# Tuning a nanobody against a DUF2794 protein

How does a binder grip a surface that mixes exposed strand backbone, a negative charge and patches of greasy side chains? Polar groups need partners once water is displaced, while hydrophobic groups need a close fit. That is the problem posed by this site on a DUF2794 domain-containing protein from Rhodobacterales.

All structures here are modelled, and every binding outcome is a prediction drawn from them rather than a measurement.

Target sequence: MTFTQLHQPFPEQVSFHRTELSVIMSLYGRMVAAGEWRDYGISSLRDFAVFSIFKRTAENPIYKIEKRPKLRMKQGQYALVGIDGQVLKRGNDLKSVLRVLERKLIRIVD

Starting nanobody: DVQLQASGGGSVQAGGSLRLSCVASQNISNGLNMGWYRQVPGSQRERVALIDLFGISYAGSVEGRFTISRDNAKNSIYLQMNNLKPEDSAVYYCRALLSGLYWGQGTQVTVSS

Computed backbone of the complex, before any changes:
């Protein structure tokens, strides 16, 4: 008895793979070094995962990078979302979705 | 929504040790950005220790005496506080940055001479 069957640490959740995190964190590190971003948060939820980007920690995120696997066969499982909640780019190639932010980095540094 | 439950505070004499714990209601194994802050009445909360994907950082006043750690199996972070000083007396708060900023309830630490 008492092998306990009671423990369910968390229901199944969407999360970023380590290769996806590597792509995101490479961009994040460059933006922090440029002084544009200050902090980040990660949430893993039932239907999606989100990497939130903060310019000021106590305020709303200025960007969110979302992964929604159920949209893979539609308009794409990755999205970049802006401060007002609008989808800035969606697709199945995470690097292509994040290219919008990389273009902003080039303008700031140049 | 997220809940953070902090515990482990108490009273000790100077030179003593305490271990604070914070249990999260959301899975923290995906590189959660978490840490400990403390507050003395009449002052702003100040950073004590942070742990995230890039590593661990400490406030200078506690470096070498305090250690933050994470246990993903228990969905918890800890603050081991050694060689405690009266200046460490404060309410300690667990904090997480997820889709927003979340604070746990404070736990009182009191260090007497």
């Amino acid at each position: 008895m008492t092998f306990t069957q009671l423990h369910q640490p968390f229901p199944e959740q969407v999360s970023f793979h380590r290769t996806e995190l590597s792509v995101i964190m490479s961009l994040y590190g460059r933006m922090v070094a440029a002084g544009e971003w200050r902090d980040y948060g990660i949430s893993s939820l039932r239907d999606f995962a989100v990497f939130s980007i903060f310019k000021r920690t106590a305020e709303n995120p200025i960007y969110k990078i979302e992964k929604r696997p159920k949209l893979r066969m539609k308009q794409g499982q990755y999205a970049l979302v802006g401060i007002d909640g609008q989808v800035l780019k969606r697709g199945n190639d995470l690097k292509s979705v994040l290219r919008v932010l990389e273009r902003k980095l080039i303008r700031i540094v140049d | 929504d997220v809940q953070l439950q902090a515990s482990g505070g108490g009273s000790v004499q100077a030179g003593g040790s305490l271990r604070l714990s914070c249990v999260a209601s959301q899975n923290i194994s995906n590189g959660l950005n978490m840490g400990w802050y403390r507050q003395v009445p009449g002052s702003q909360r100040e950073r004590v220790a942070l742990i995230d994907l890039f590593g661990i950082s400490y406030a200078g006043s506690v470096e070498g005496r305090f250690t933050i750690s994470r246990d993903n199996a228990k969905n918890s972070i800890y603050l081991q506080m050694n060689n405690l000083k009266p200046e460490d007396s404060a309410v300690y708060y667990c904090r997480a940055l997820l889709s927003g900023l979340y604070w746990g309830q404070g736990t009182q630490v009191t260090v007497s001479s």

Numbering runs sequentially along each chain, without an antibody scheme. Mutations always belong to the binder, and each variant is built on and compared with the best design so far.

## N27V and N33S

Q: Do N27V and N33S damage the interface?

A: Yes, predicted binding suffers. In CDR1, N27 rests against target F10, while N33 hydrogen-bonds to target D39 and the backbone of Y40. In the variant's different pose, V27 has no steady partner and S33 bonds through backbone to target S43. Serine may be too short to replace the amide.

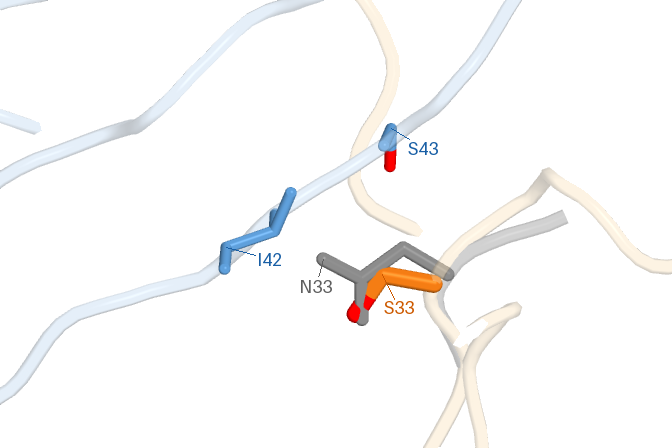
N33S near target I42 and S43, with the old binder laid onto the new pose (old side chain gray, new orange, target blue). Dashes in these pictures mark polar contacts in a single prediction; the discussion ignores those that don't recur across predictions.

## N33R and R95K

Q: What is the binding outcome of N33R with R95K?

A: A large predicted reduction, with no reliable pose. N33 and CDR3's R95 both engage target D39, the latter through a salt bridge. Lysine keeps the charge but changes its geometry, and arginine at 33 may crowd the spot.

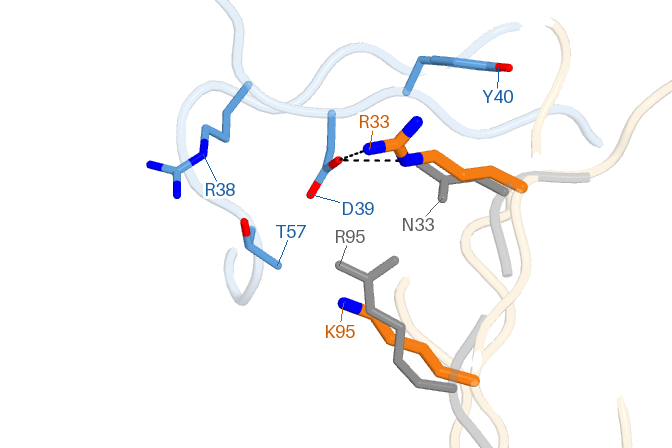
N33R and R95K beside target D39, Y40 and T57.

## D52M and L101H

Q: Is binding impaired by D52M and L101H?

A: Yes, severely in the model, which cannot place the binder confidently. CDR2's D52 only grazes target Y40, and CDR3's L101 leans on target A58. Histidine may suit that small nonpolar neighbor poorly, though either mutation could be responsible.

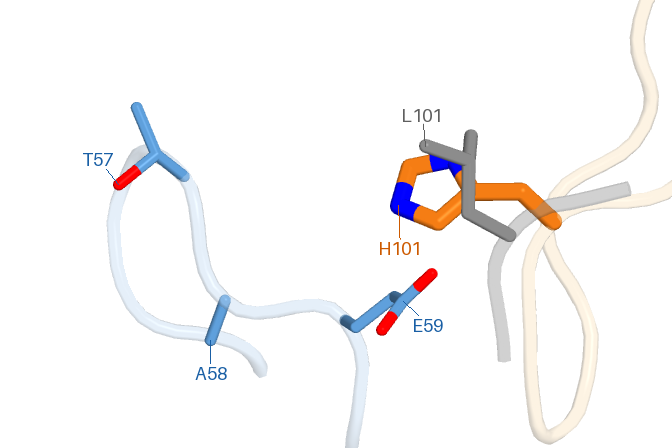
L101H beside target T57, A58 and E59.

## F54Y and S99L

Q: How does binding shift, if at all, with F54Y and S99L?

A: Predicted binding shifts sharply downward, and the pose becomes uncertain. The binder's F54, in CDR2, sits against target M25, Y28 and Y40, where an added hydroxyl might lack a partner. CDR3's S99 makes a backbone hydrogen bond with target S43, a polar setting for leucine.

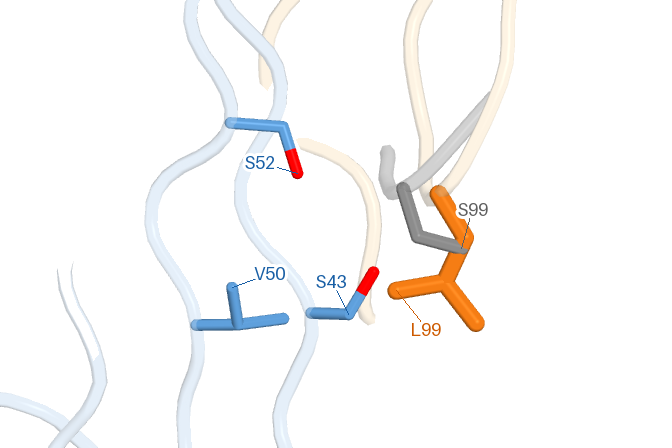
S99L beside target S43, V50 and S52.

## N33G and R95N

Q: Do N33G and R95N sacrifice binding strength?

A: Yes, much predicted strength is lost, along with any dependable pose. Glycine has no amide to offer and asparagine has no charge, so both of these links to target D39 are probably compromised.

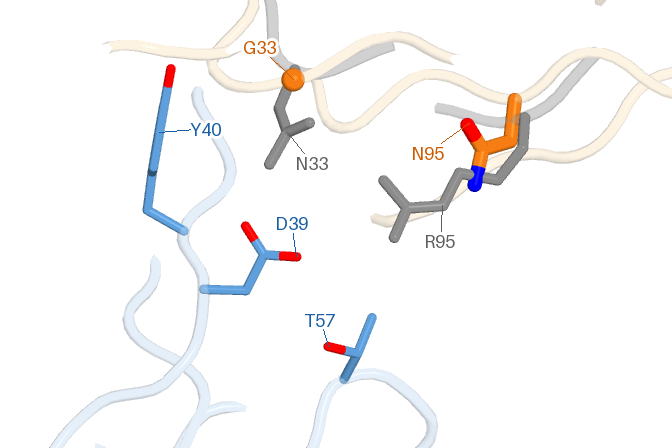
N33G and R95N laid onto the earlier pose, near target D39, Y40 and T57.

## L97G and L101S

Q: Do L97G and L101S impair binding?

A: Yes, predicted binding falls steeply. CDR3's L97 nestles among target D39, Y40, F54 and T57, whereas G97 makes just a backbone bond with target I42. S101 trades target A58 for F54 and E59. The pose shifts, and binder Y37 replaces N33 in bonding to target D39. The new contacts apparently cannot repay the loss of two leucines.

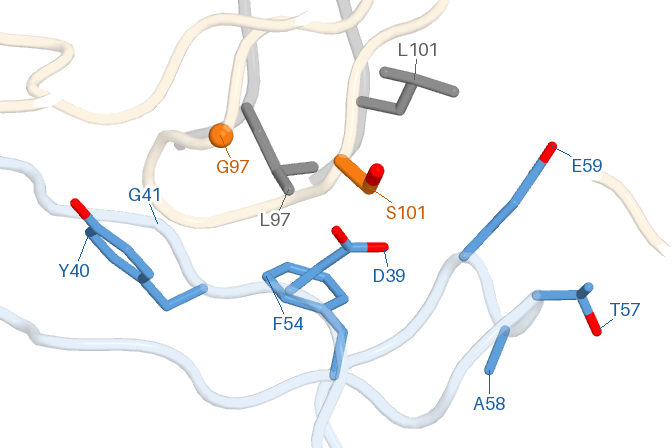
L97G and L101S near target D39, Y40, F54, T57 and A58.

## L53S and L101D

Q: Is the interface damaged by L53S and L101D?

A: Yes, heavily by prediction, and no clear pose emerges. CDR2's L53 presses on target M25 and Y40. Serine gives up that hydrophobic bulk, while aspartate would put a charge near target A58. Both plausibly hurt.

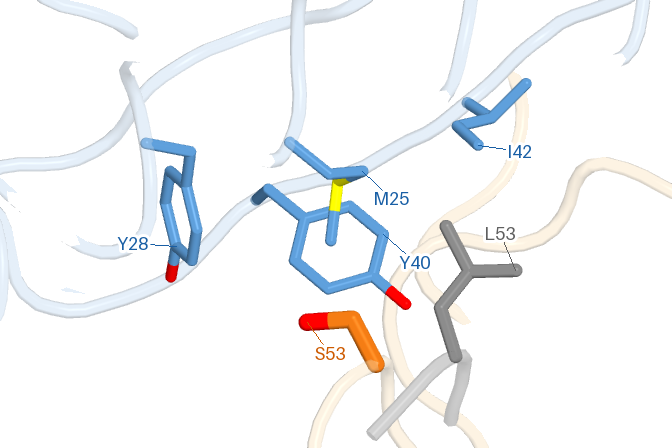
L53S laid onto the earlier pose, near target M25, Y28 and Y40.

## D52N and L53P

Q: What is the outcome of D52N with L53P?

A: A major drop in predicted binding, with the pose unresolved. D52 hardly meets the target, but L53 makes a backbone hydrogen bond with target Y40. Proline lacks a backbone NH and constrains the loop, making it a reasonable suspect.

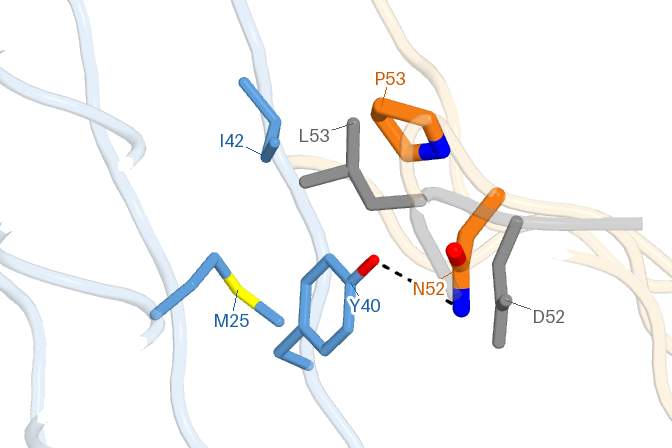
L53P and D52N beside target M25, Y40 and I42.

## N27Y and N33M

Q: Is binding impaired by N27Y and N33M?

A: Yes, the model predicts a severe loss and finds no trustworthy pose. Tyrosine adds bulk beside target F10, and methionine cannot reproduce N33's hydrogen bonds to target D39 and Y40.

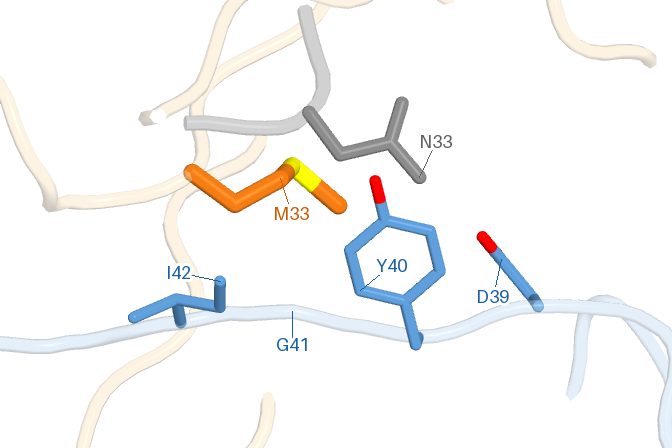
N33M beside target D39, Y40, G41 and I42.

## G31N and N33W

Q: How does binding shift with G31N and N33W?

A: Far downward in the prediction, leaving the pose in doubt. CDR1's G31 just brushes target Y40 and I42. Enlarging it while replacing N33's compact amide with an indole may overfill the space along this strand.

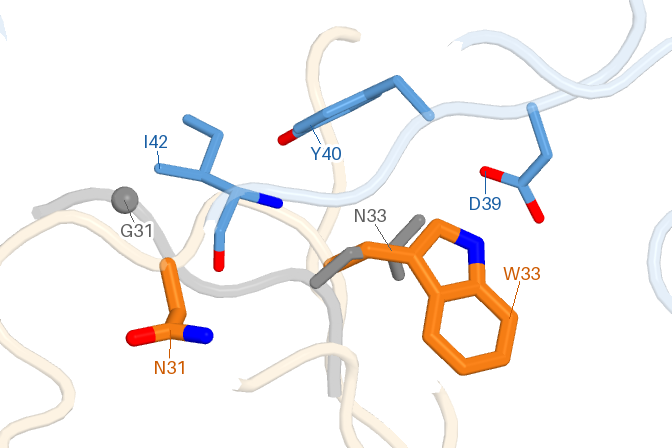
N33W and G31N laid onto the earlier pose, near target D39, Y40 and I42.

## D52N and S99D

Q: Do D52N and S99D sacrifice binding strength?

A: No, predicted strength improves. N52 still only grazes target Y40, and D99 keeps the backbone bond with target S43, so these contacts do not explain the gain. Both mutations carry forward in the new best design so far. Evidently N52 can be tolerated, which strengthens the suspicion about proline at 53.

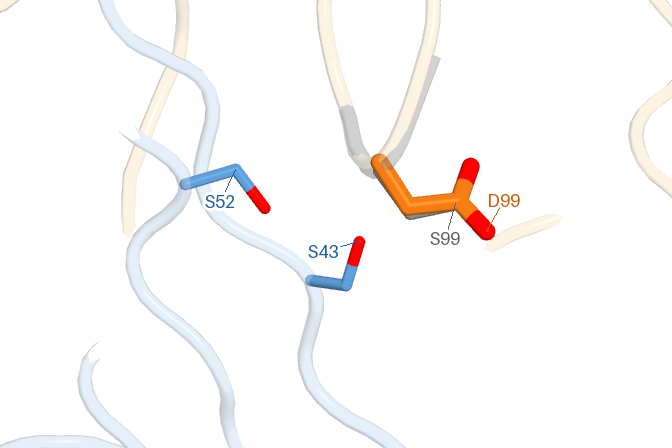
S99D beside target S43 and S52.

## N30D and L97F

Q: Do N30D and L97F impair binding?

A: Yes, modelled binding drops greatly, with no convincing pose. CDR1's N30 now contacts target S15 and hydrogen-bonds to the backbone of F16, and aspartate lacks its amide donor. Phenylalanine may also be too large for L97's niche.

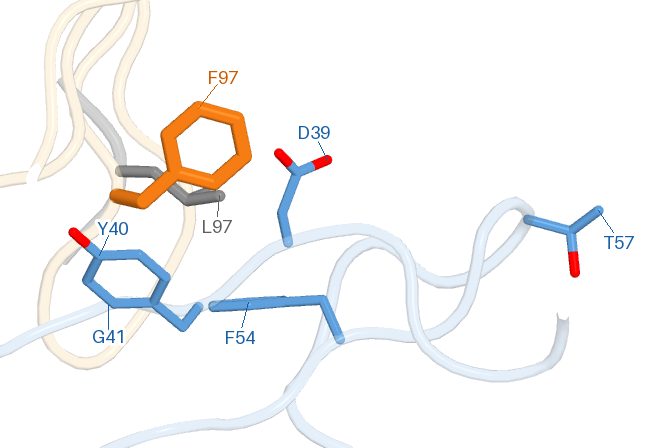
L97F beside target D39, Y40, F54 and T57.

## L53E and L97F

Q: Does pairing L53E with L97F damage the interface?

A: Yes, predicted binding suffers badly, and the binder's placement is unclear. Glutamate brings charge to the hydrophobic contact with target M25 and Y40. Two losses involving F97 are suggestive, though neither isolates it.

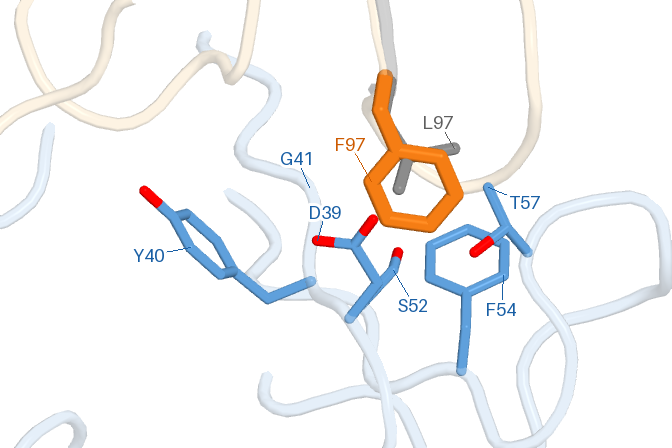
L97F laid onto the earlier pose, near target D39, Y40, F54 and T57.

## N27T and L97T

Q: What is the binding outcome of N27T with L97T?

A: A large predicted reduction. N27 lies against target F10 and now bonds to Q13, whereas T27 merely skims F10. T97 contacts target G41 and F54 but loses D39, Y40 and T57, perhaps being too small and polar. Binder N30 also loses its hold on target S15 and F16.

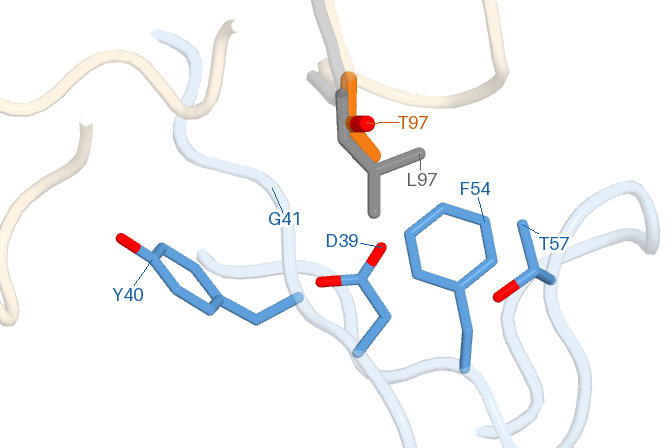
L97T among target D39, Y40, G41, F54 and T57.

## R95E and L98Y

Q: Is binding impaired by R95E and L98Y?

A: Yes, strongly in the model. E95 forfeits the salt bridge and probably repels target D39. In CDR3, Y98 touches the target's G41 to S43 stretch as lightly as leucine does. The pose shifts, and binder N30 and L32 lose contacts.

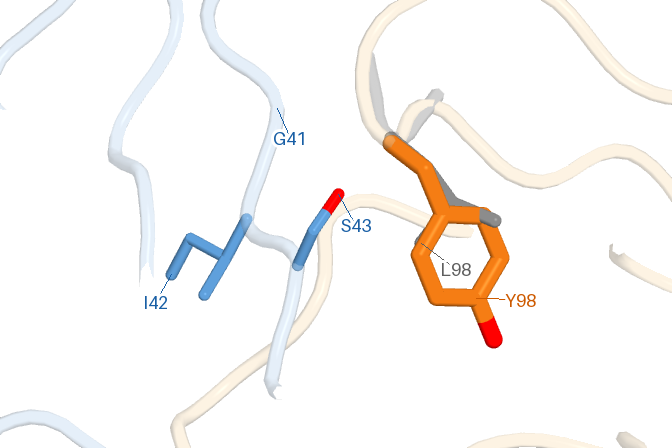
L98Y beside target G41, I42 and S43.

## F54L and L97I

Q: How does binding shift with F54L and L97I?

A: Predicted binding shifts upward. Binder L54 keeps target M25 and Y28 but releases Y40. I97 keeps target D39, Y40 and F54, swaps T57 for G41, and adds a backbone-to-backbone bond with I42. Binder Q26 and G31 gain hydrogen bonds to the same strand, while N27 and N30 lose theirs to target Q13 and F16.

Reshaping these hydrophobic side chains may seat the binder better along the strand, though the credit cannot be divided. Both mutations carry forward in the new best design so far.

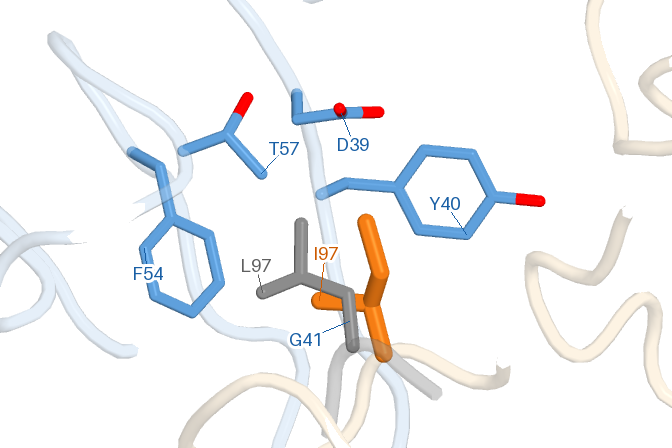
L97I among target D39, Y40, G41, F54 and T57.

## N33E and D99L

Q: Do N33E and D99L sacrifice binding strength?

A: Yes, a great deal by prediction, and no firm pose remains. Glutamate would replace N33's hydrogen-bond donor with a like charge beside target D39. D99 now only skirts target S43, S52, F54 and P61, so leucine's part is unclear.

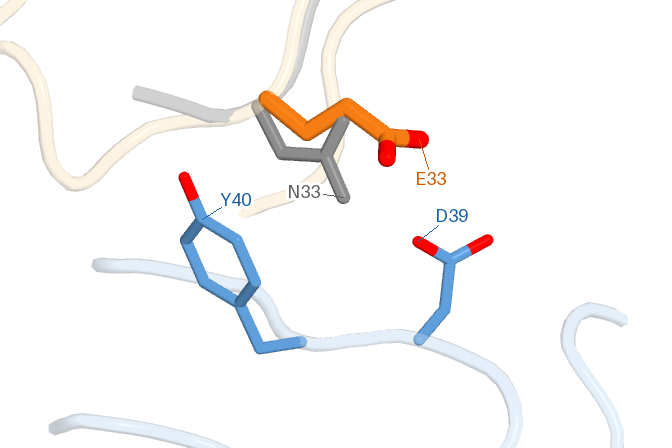
N33E laid onto the earlier pose, near target D39 and Y40.

## G31W and D99S

Q: Do G31W and D99S impair binding?

A: Yes, predicted binding falls sharply, without a credible pose. G31 now makes a backbone bond with target Y40, a close approach that tryptophan could obstruct. Serine at 99 is tolerated in the starting design, so the tryptophan seems the likelier cause.

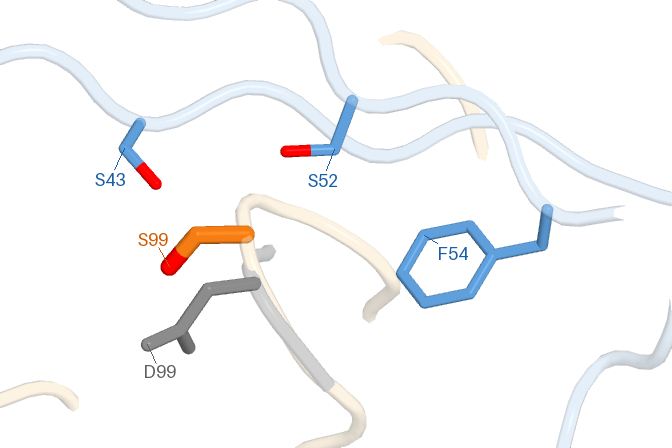
D99S laid onto the earlier pose, near target S43, S52 and F54.

## N27L and L53I

Q: Do N27L and L53I damage the interface?

A: Yes, predicted binding suffers greatly. I53 keeps leucine's contacts and adds target L21 and Y28, but L27 loosens from target F10. Binder Q26 loses its bond to target I42, and I97 loses contact with target D39. Extra packing in one place may not offset slippage along the strand.

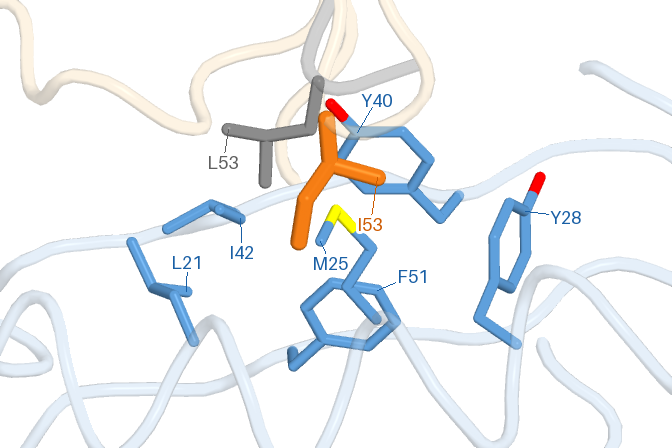
L53I among target L21, M25, Y28 and Y40.

## What this target wants

The best design overall carries D52N, F54L, L97I and S99D, and is predicted to bind far better than the start, with a confident interface.

Final nanobody: DVQLQASGGGSVQAGGSLRLSCVASQNISNGLNMGWYRQVPGSQRERVALINLLGISYAGSVEGRFTISRDNAKNSIYLQMNNLKPEDSAVYYCRAILDGLYWGQGTQVTVSS

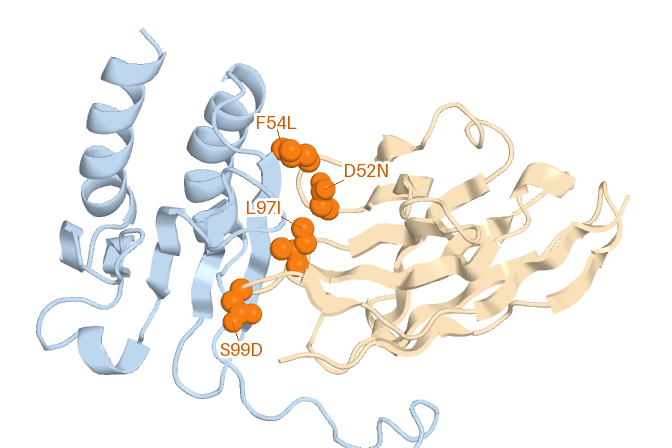
The final complex, with the target pale blue, the binder pale orange and the side chains changed by D52N, F54L, L97I and S99D as orange spheres.

The predictions favor hydrogen bonding along the target's D39 to I42 strand, supplied by binder Q26, G31, N33, L53 and I97. Asparagine suits position 33, since every variant replacing it fares worse, and glycine appears to leave useful room at 31.

Around that strand, the models favor medium-sized aliphatic side chains: binder L53 and L54 against the helix bearing target M25 and Y28, I97 against target Y40 and F54, and L101 against target T57 and A58. Binder N27 and N30 hold the target's F10 and S15. R95 seems worth keeping too, although its salt bridge is not among the final contacts.

Because mutations always come in pairs, each preference is an inference. Still, the predictions argue against acids facing target D39, bulky rings at binder positions 31, 33 and 97, proline at 53, and polar replacements at 53, 97 and 101.